The target was an archaeal transcriptional regulator of the PadR family.

Target sequence: MPIERLKKKTREELLWPYLLKLLLIEPAYAYELRKKVNENFGWKPPLTTSYTVLYRLERKEYITGTWEKEKGRPRKYYQITDKGEDLLKEGRSYFKDLQEKLFEDLDQLI

Starting minibinder sequence: MSKKEKLKEAGKEILLLLLEAAKEIGLEPPKDASEEEIEDYAEYLLDYVFFNGGLEIPDLSDDEAAIAIAIAMSIVLELVKKANQ

The two are predicted to dock like this:
């Protein structure tokens, strides 16, 4: 169904804005981010997708990670950067423009 | 070597690092494990490898490395799932 594909394209395949938004609110571990996406947006990102997106965001310096140990176990704690904030602003502008062009006048035309 | 074969080979290299990390930690795959426990096991191994190696995978772009990591991680998840069946 087209609507189900739209949801997939704007959730799992577009994970980075969700992660940047959550990190803008507060720093977090990767495991916490997956839980927070589910709690705030109603869907749970796959583990592998979450790791690859976080890896890419860090390599592009949209986020930074610091290592912390809990009970001898290393965990990576992420924070958003100014560059990541700018990317989120760019994403917002893109979606606002798209929403306006596709849907704002829909009721006038149907 | 095709790009697909290059990424699979890189994924196998990362997988070997994850398996070696399990031996170094003395971390066995969980038994009678929930999905969350299986995922936590895979996450622990990956974090351990990155923490101790700070790894760059040679001759891979960042996007290629992300794919290779996903391949290795998917294999670990599958192996642990099979061990719990």
């Amino acid at each position: 169904m087209p609507i189900e594909r739209l949801k997939k394209k704007t959730r799992e395949e577009l994970l980075w804005p969700y992660l940047l938004k959550l990190l803008l609110i507060e720093p977090a571990y990767a495991y916490e981010l997956r839980k927070k996406v589910n709690e705030n947006f109603g869907w749970k990102p796959p583990l592998t997708t979450s790791y690859t997106v976080l890896y890419r965001l860090e390599r592009k310096e949209y986020i930074t990670g610091t290592w912390e140990k809990e009970k001898g176990r290393p965990r990576k704690y992420y924070q958003i950067t100014d560059k990541g904030e700018d990317l989120l602003k760019e994403g917002r502008s893109y979606f606002k423009d798209l929403q306006e062009k596709l849907f704002e006048d829909l009721d006038q035309l149907i | 070597m095709s790009k697909k074969e290059k990424l699979k080979e890189a994924g196998k290299e990362i997988l070997l690092l994850l398996l070696e990390a399990a031996k170094e930690i003395g971390l066995e795959p969980p038994k009678d494990a929930s999905e969350e426990e299986i995922e936590d096991y895979a996450e622990y191994l990956l974090d351990y490898v990155f923490f101790n190696g700070g790894l760059e995978i040679p001759d891979l772009s960042d996007d290629e490395a992300a794919i290779a990591i996903a391949i290795a991680m998917s294999i670990v998840l599958e192996l642990v799932k099979k061990a719990n069946q």

All structures, and the effect of every substitution, came from computational prediction rather than measurement.

With Glu43Ala and Asp63Ser made together in the binder, recognition of the target was predicted to deteriorate sharply. Glu43, on the binder's second helix, had rested against target Tyr51, while Asp63, on its third helix, had formed a salt bridge with target Arg56. Shortening both side chains and removing their charges could have weakened either site, but the mutant could not be placed reliably on the target, and the two effects could not be separated.

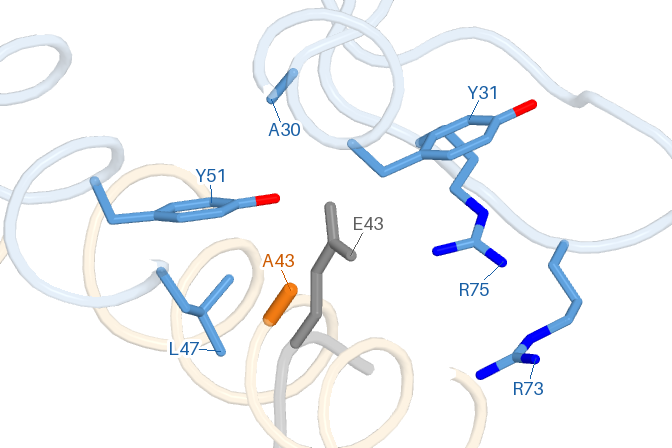
Glu43Ala is shown with the old side chain in gray, the new one in orange, and target residues including Leu47, Tyr51 and Arg75 in blue. The close-ups each come from a single predicted structure, whose polar contacts are dashed; the text follows the consensus of the predictions, so the two can differ.

A mutant carrying Phe51Pro and Ala66Arg fell far short of the parent sequence in the prediction. Phe51, on the binder's second helix, had lain against target Trp67, Lys69 and Pro74, and Ala66, on the third, had nestled among target Thr52, Tyr55 and Arg56. No dependable complex emerged. Proline may have distorted the helix, or a long arginine may have been crowded and repelled beside target Arg56.

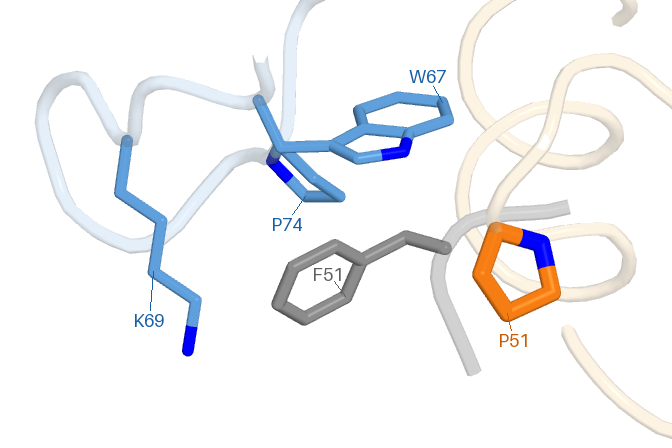
Phe51Pro is seen beside target Trp67, Lys69 and Pro74, with the mutant laid onto the parent's pose.

Given Phe51Asp and Asp63Ser, the binder was expected to bind much less well. The pair put a carboxylate where a phenyl ring had met target Trp67 and Pro74, and removed the acidic partner of target Arg56. Burying a charge and breaking an ion pair were both plausible costs, though the mutant's position was too uncertain to show either.

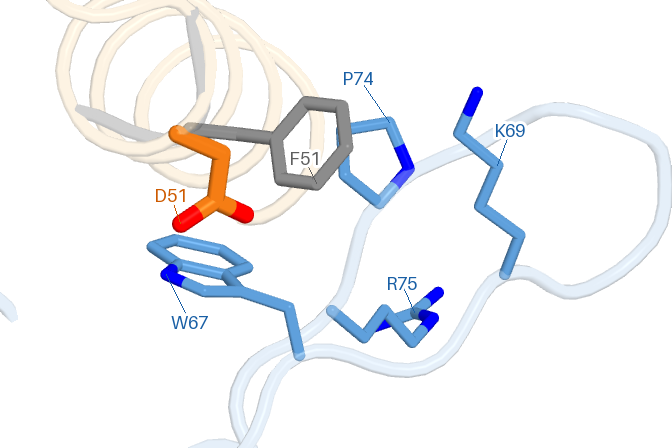
Phe51Asp is superimposed on the parent's pose, near target Trp67, Lys69, Pro74 and Arg75.

Ser61Thr seemed not to matter for predicted binding. Neither side chain at this binder loop position kept a steady contact with the target. Elsewhere, the salt bridge from binder Glu36 to target Lys44 disappeared without evident cost, suggesting that it contributed little. The substitution was not kept.

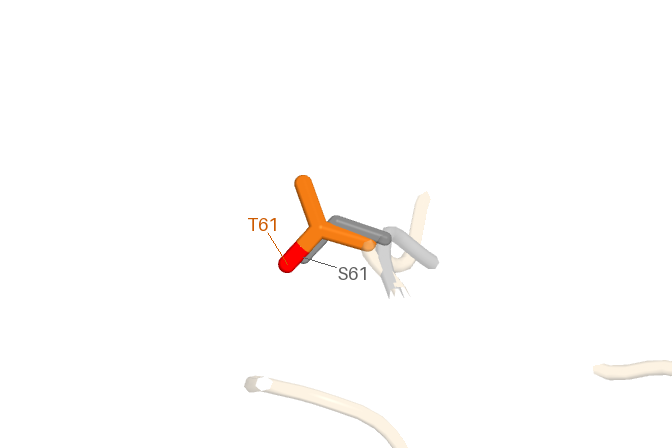
Ser61Thr is shown with no target residue near enough to draw.

Together, Glu39Gly and Asp47Phe pushed predicted binding steeply downward. On the binder's second helix, Glu39 had paired with target Arg34 and leaned on target Leu47, while Asp47 had hydrogen-bonded to target Tyr51 and touched target Trp67. The mutant found no convincing binding mode. Neither new residue could supply those polar side-chain interactions, and glycine also tends to loosen a helix, so either might have been responsible.

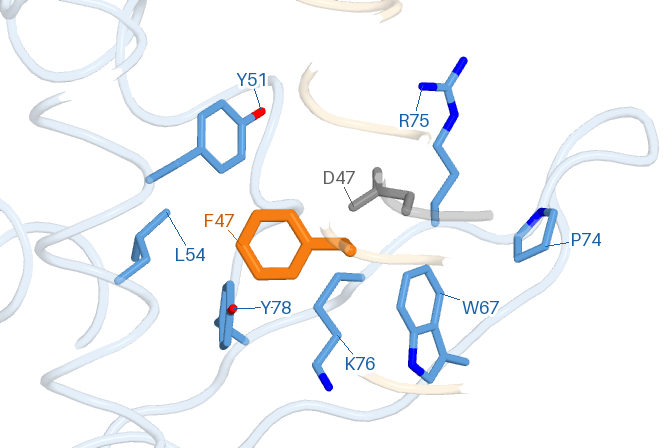
Asp47Phe is shown among target residues including Tyr51, Trp67 and Pro74.

When Phe51Asn was made alone, modelled recognition of the target deteriorated badly. The binder's phenylalanine had covered target Trp67, Lys69 and Pro74, and with asparagine there was no trustworthy arrangement to inspect. A polar amide probably suited that largely nonpolar patch poorly, and asparagine is also a weak helix former.

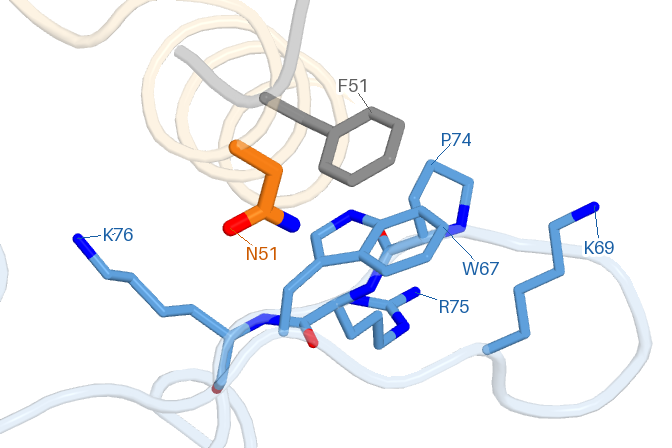
Phe51Asn appears with target residues including Trp67, Lys69 and Pro74.

Assessed with Glu36Thr and Ile69Met, the binder was predicted to underperform the parent sequence by a wide margin. Glu36, on its second helix, had paired with target Lys44, and Ile69, on its third, had pressed against target Tyr55. Since the Lys44 bridge had already seemed dispensable, exchanging branched isoleucine for flexible methionine was a reasonable suspect, but it was not tested alone and the mutant's contacts were uncertain.

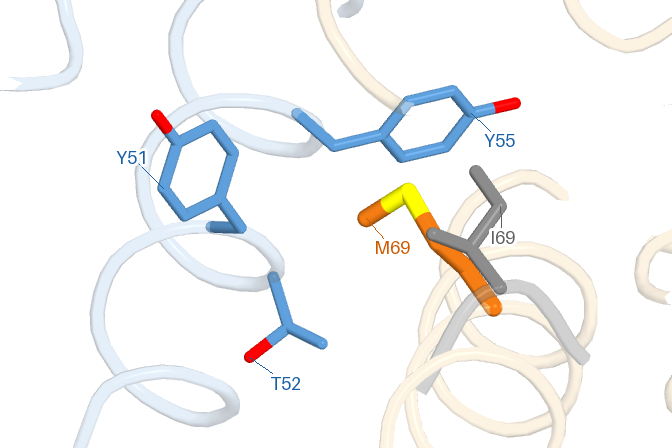
Ile69Met is shown beside target Tyr51, Thr52 and Tyr55.

Once given Glu39Phe and Met73Leu, the binder was expected to hold the target far more weakly. Phenylalanine could not replace the charge that binder Glu39 had offered target Arg34. Met73, on the binder's third helix, had reached target Leu47, Thr48 and Tyr51, a surface that shorter, branched leucine might fit less well. Without a reliable complex, both explanations stayed open.

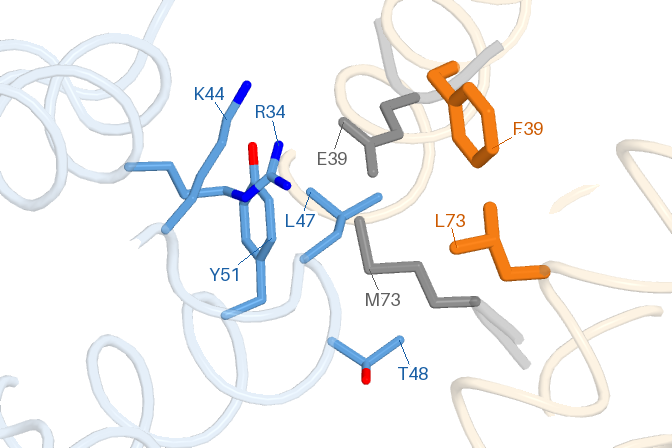
Met73Leu and Glu39Phe are shown with target residues including Arg34, Leu47, Thr48 and Tyr51.

The combination of Tyr44Val and Met73Arg appeared to hurt predicted binding severely. Tyr44, on the binder's second helix, had lain along target Arg73, and valine offered much less surface for that. Arginine at binder position 73 brought a charge to the mostly nonpolar site around target Leu47 and Tyr51. Either could have been why the mutant had no well-defined placement.

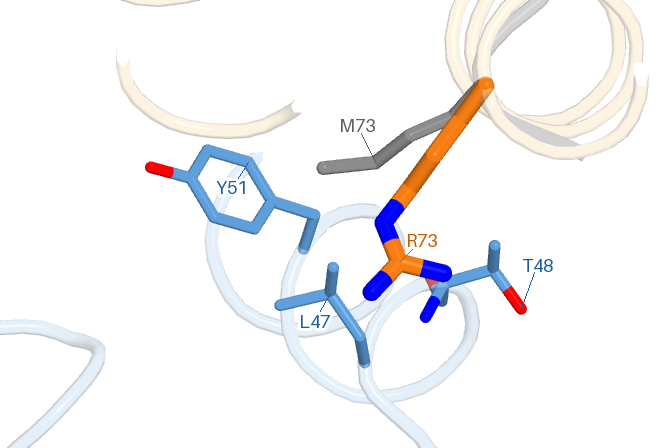
Met73Arg is laid onto the parent's pose, facing target Leu47, Thr48 and Tyr51.

On its own, Ala66Tyr drove computed binding far down. The binder's alanine methyl had fitted closely against target Thr52, Tyr55 and Arg56, whereas the mutant could not be seated with any certainty. Most likely a phenol ring needed more room than the two helices left between them.

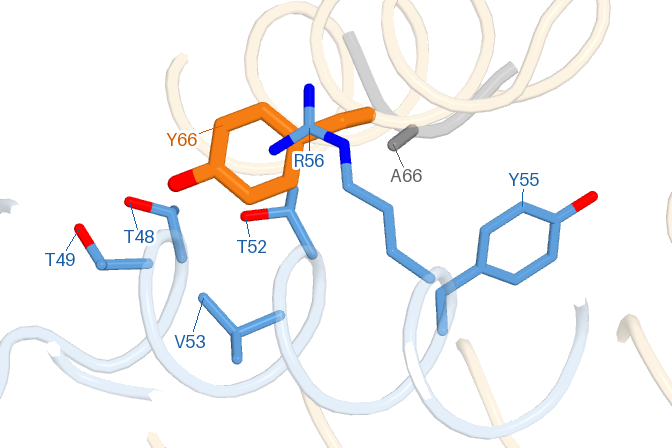
Ala66Tyr is overlaid on the parent's pose, among target residues including Thr52, Tyr55 and Arg56.

With Met73Tyr in place, recognition was predicted to suffer greatly. The binder's flexible methionine had followed the contours of target Leu47, Thr48 and Tyr51. Tyrosine gave no credible complex, perhaps because its broad, rigid ring could not adapt to the same space.

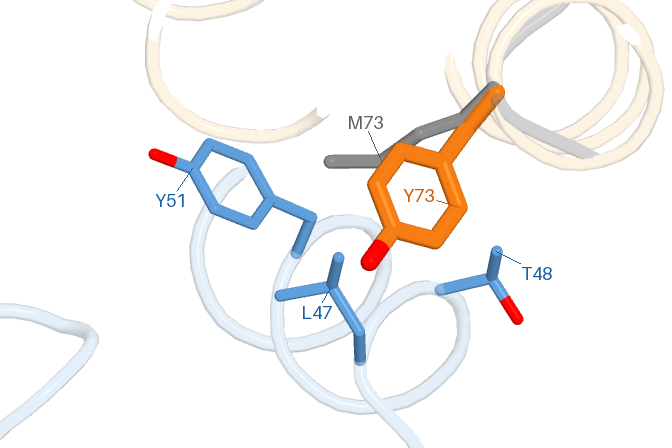
Met73Tyr is superimposed on the parent's pose beside target Leu47, Thr48 and Tyr51.

The Met73Ala mutant performed far below the parent sequence in the prediction. Alanine only grazed target Leu47 and Thr48 and no longer reached Tyr51. Binder Glu43 picked up contacts with target Tyr31, Arg34 and Leu47, but binder Glu36 and Asp40 lost their respective salt bridges to target Lys44 and Arg73, and binder Asp47 left target Trp67. Taken with the tyrosine result, this suggested that the site needed filling by something both long and pliable.

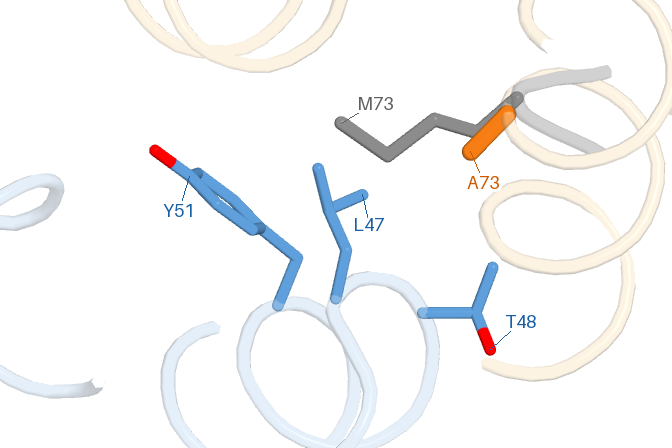
Met73Ala is shown opposite target Leu47, Thr48 and Tyr51.

Given Asp40Tyr and Tyr44Asp, the binder was predicted to bind much worse. Asp40, on its second helix, had made salt bridges to target Arg73 and Arg75 and a backbone hydrogen bond with Arg73, against which binder Tyr44 also lay. Swapping the acid and the ring preserved the net charge but left the complex ill-defined, implying that their exact placement mattered.

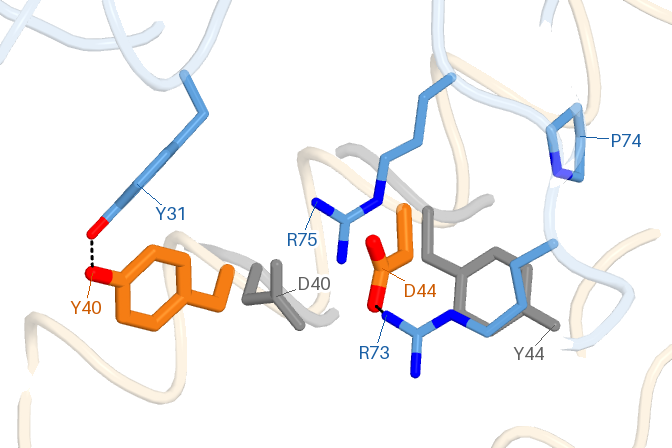
Asp40Tyr and Tyr44Asp are shown with target Tyr31, Arg73, Pro74 and Arg75.

Glu36Gln with Ala42Ser seemed to do great harm to modelled binding. Both lay on the binder's second helix, where Glu36 had paired with target Lys44 and Ala42 had only brushed target Leu47. The mutant could not be positioned confidently, and those modest contacts did not explain so large a loss.

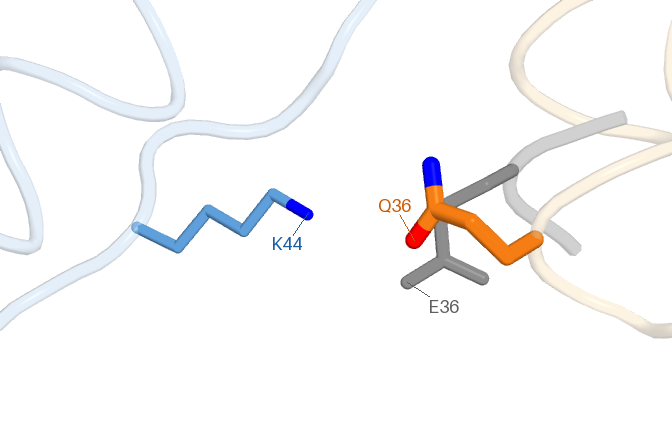
Glu36Gln is shown next to target Lys44.

By itself, Tyr44Arg moved predicted binding downward. The binder's new arginine still lay against target Arg73, as the tyrosine had, but now two positive charges sat close together. An aromatic face is generally a good neighbour for a guanidinium group, so repulsion probably accounted for the loss. The parent sequence was still the starting design.

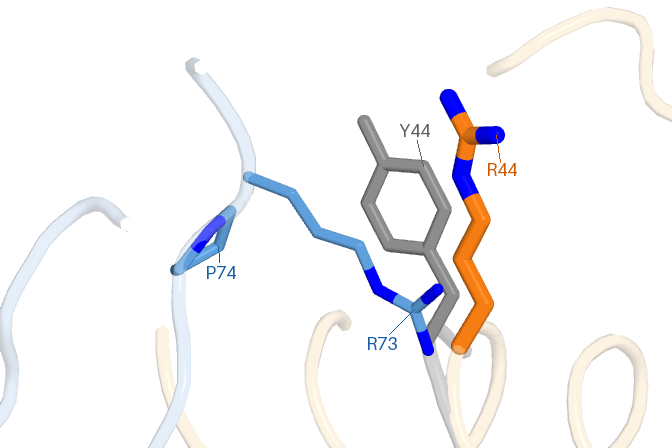
Tyr44Arg is shown alongside target Arg73 and Pro74.

When Phe51Ala and Ala65Arg were made together, recognition of the target was predicted to improve, and this mutant became the parent sequence. Binder Ala51 kept contact with target Trp67 and Pro74 while giving up Lys69. On the binder's third helix, Arg65 retained the alanine's packing against target Tyr55 and added a hydrogen bond to it. The new bond may have helped, but neither substitution was tested alone. At least in this pairing, binder position 51 did not need a ring, so the earlier trouble with asparagine more likely reflected polarity or helix preference than size.

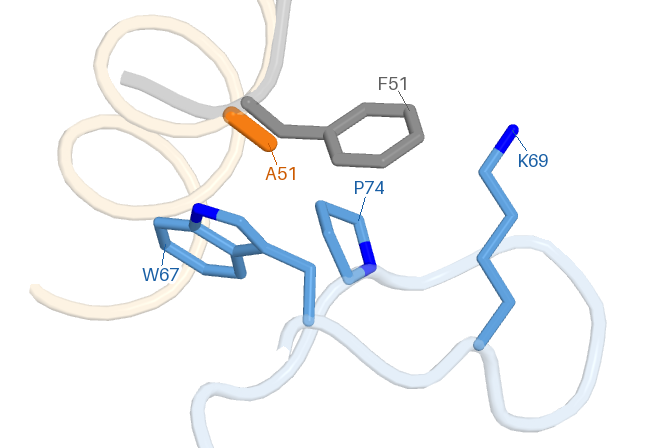
Phe51Ala is shown against target Trp67, Lys69 and Pro74.

Assessed on this new background, Glu39Met left the binder far behind the parent sequence in predicted binding. Methionine touched target Leu47 and Tyr51 but could not keep the salt bridge to Arg34, and the binder shifted. Its Glu35 gained contacts with target Tyr31 and Leu47, but its Asp40 lost the backbone hydrogen bond with target Arg73, its Tyr44 left that arginine, and its Leu46 left target Tyr51. The bridge to Arg34 had probably helped hold the second helix in register.

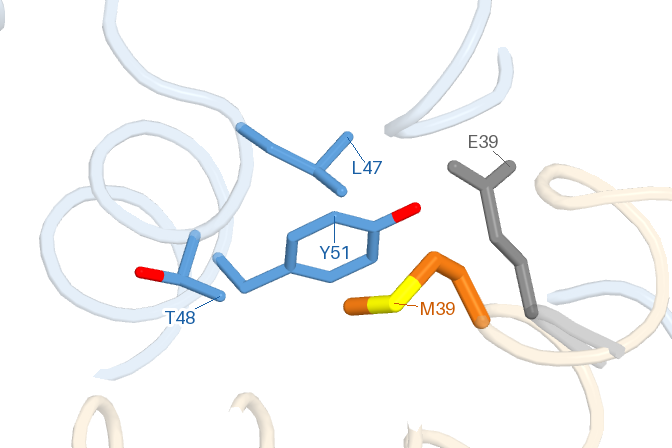
Glu39Met is shown near target Leu47, Thr48 and Tyr51, with the old binder laid onto the new pose.

Given Leu46Met, the binder was expected to bind the target better, and the substitution was carried into the parent sequence. Both side chains at this position on the second helix lay against target Tyr51, and in the mutant the neighbouring binder Asp47 gained a backbone hydrogen bond with that tyrosine. Unbranched methionine may have let the helix settle more comfortably around the ring.

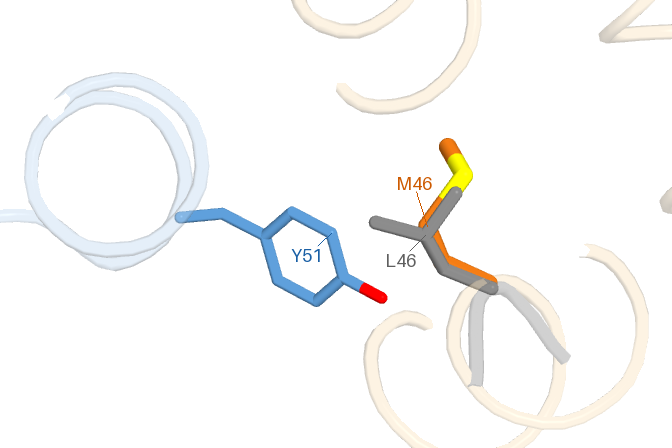
Leu46Met is shown beside target Tyr51.

Phe50Leu with Ala66Pro appeared to make no real difference to predicted binding, and neither was kept. On the binder's second helix, Leu50 preserved the phenylalanine's contacts with target Tyr51 and Trp67 but lost Tyr55, while binder Pro66 added target Tyr55 to the alanine's contacts with Thr52 and Arg56. Binder Glu43 moved from target Leu47 to Tyr51, gaining a backbone hydrogen bond there as binder Asp47 lost its own, and the bridge to target Lys44 disappeared again. These gains and losses may have roughly cancelled.

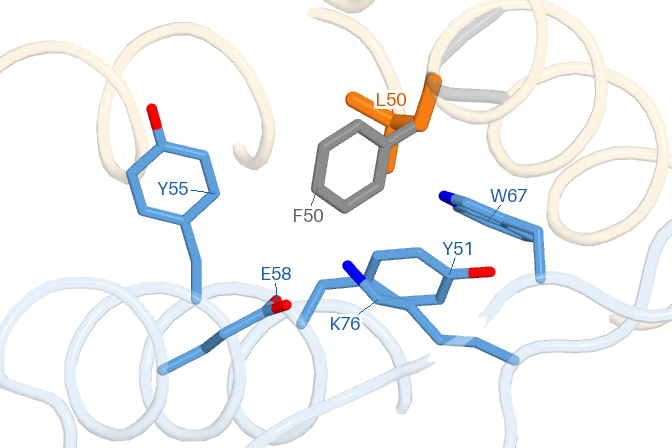
Phe50Leu is shown among target residues including Tyr51, Tyr55 and Trp67.

The best design overall carried Leu46Met, Phe51Ala and Ala65Arg. Its interface was modelled with confidence, and it was predicted to bind far better than the starting design.

Final sequence: MSKKEKLKEAGKEILLLLLEAAKEIGLEPPKDASEEEIEDYAEYLMDYVFANGGLEIPDLSDDERAIAIAIAMSIVLELVKKANQ

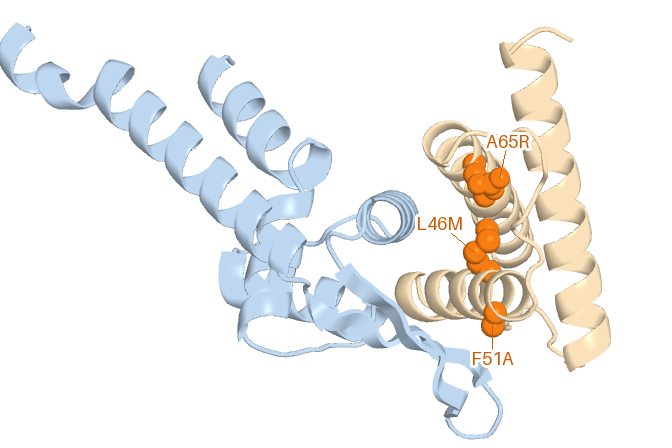
The whole final complex is shown with the target in pale blue, the binder in pale orange, and the side chains that differ from the start as orange spheres.

The predictions favored a binder that laid two helices across target Leu47, Tyr51, Thr52, Tyr55 and Trp67, mostly through nonpolar side chains. On the binder, methionine was preferred to leucine at position 46, and to both alanine and tyrosine at 73, with Phe50, Ile69 and Leu77 extending the packing. Binder position 66 appeared to need a compact residue, and a small nonpolar alanine at 51 did well when paired with arginine at 65. The target's Tyr51 and Tyr55 also took hydrogen bonds, from binder Asp47 and Arg65 respectively.

Around that centre, the predictions favored acids facing the target's arginines: binder Glu39 against Arg34, Asp40 against Arg73, Asp62 against Arg59 and Asp63 against Arg56. The evidence was firmest for Glu39, since Asp40 and Asp63 were changed only alongside other residues and Asp62 was never varied. On the binder, the predictions argued against removing the charge at 39, replacing Tyr44 with a positive residue, putting a polar side chain at 51 or a bulky one at 66, and exchanging Met73 for something much smaller or more rigid.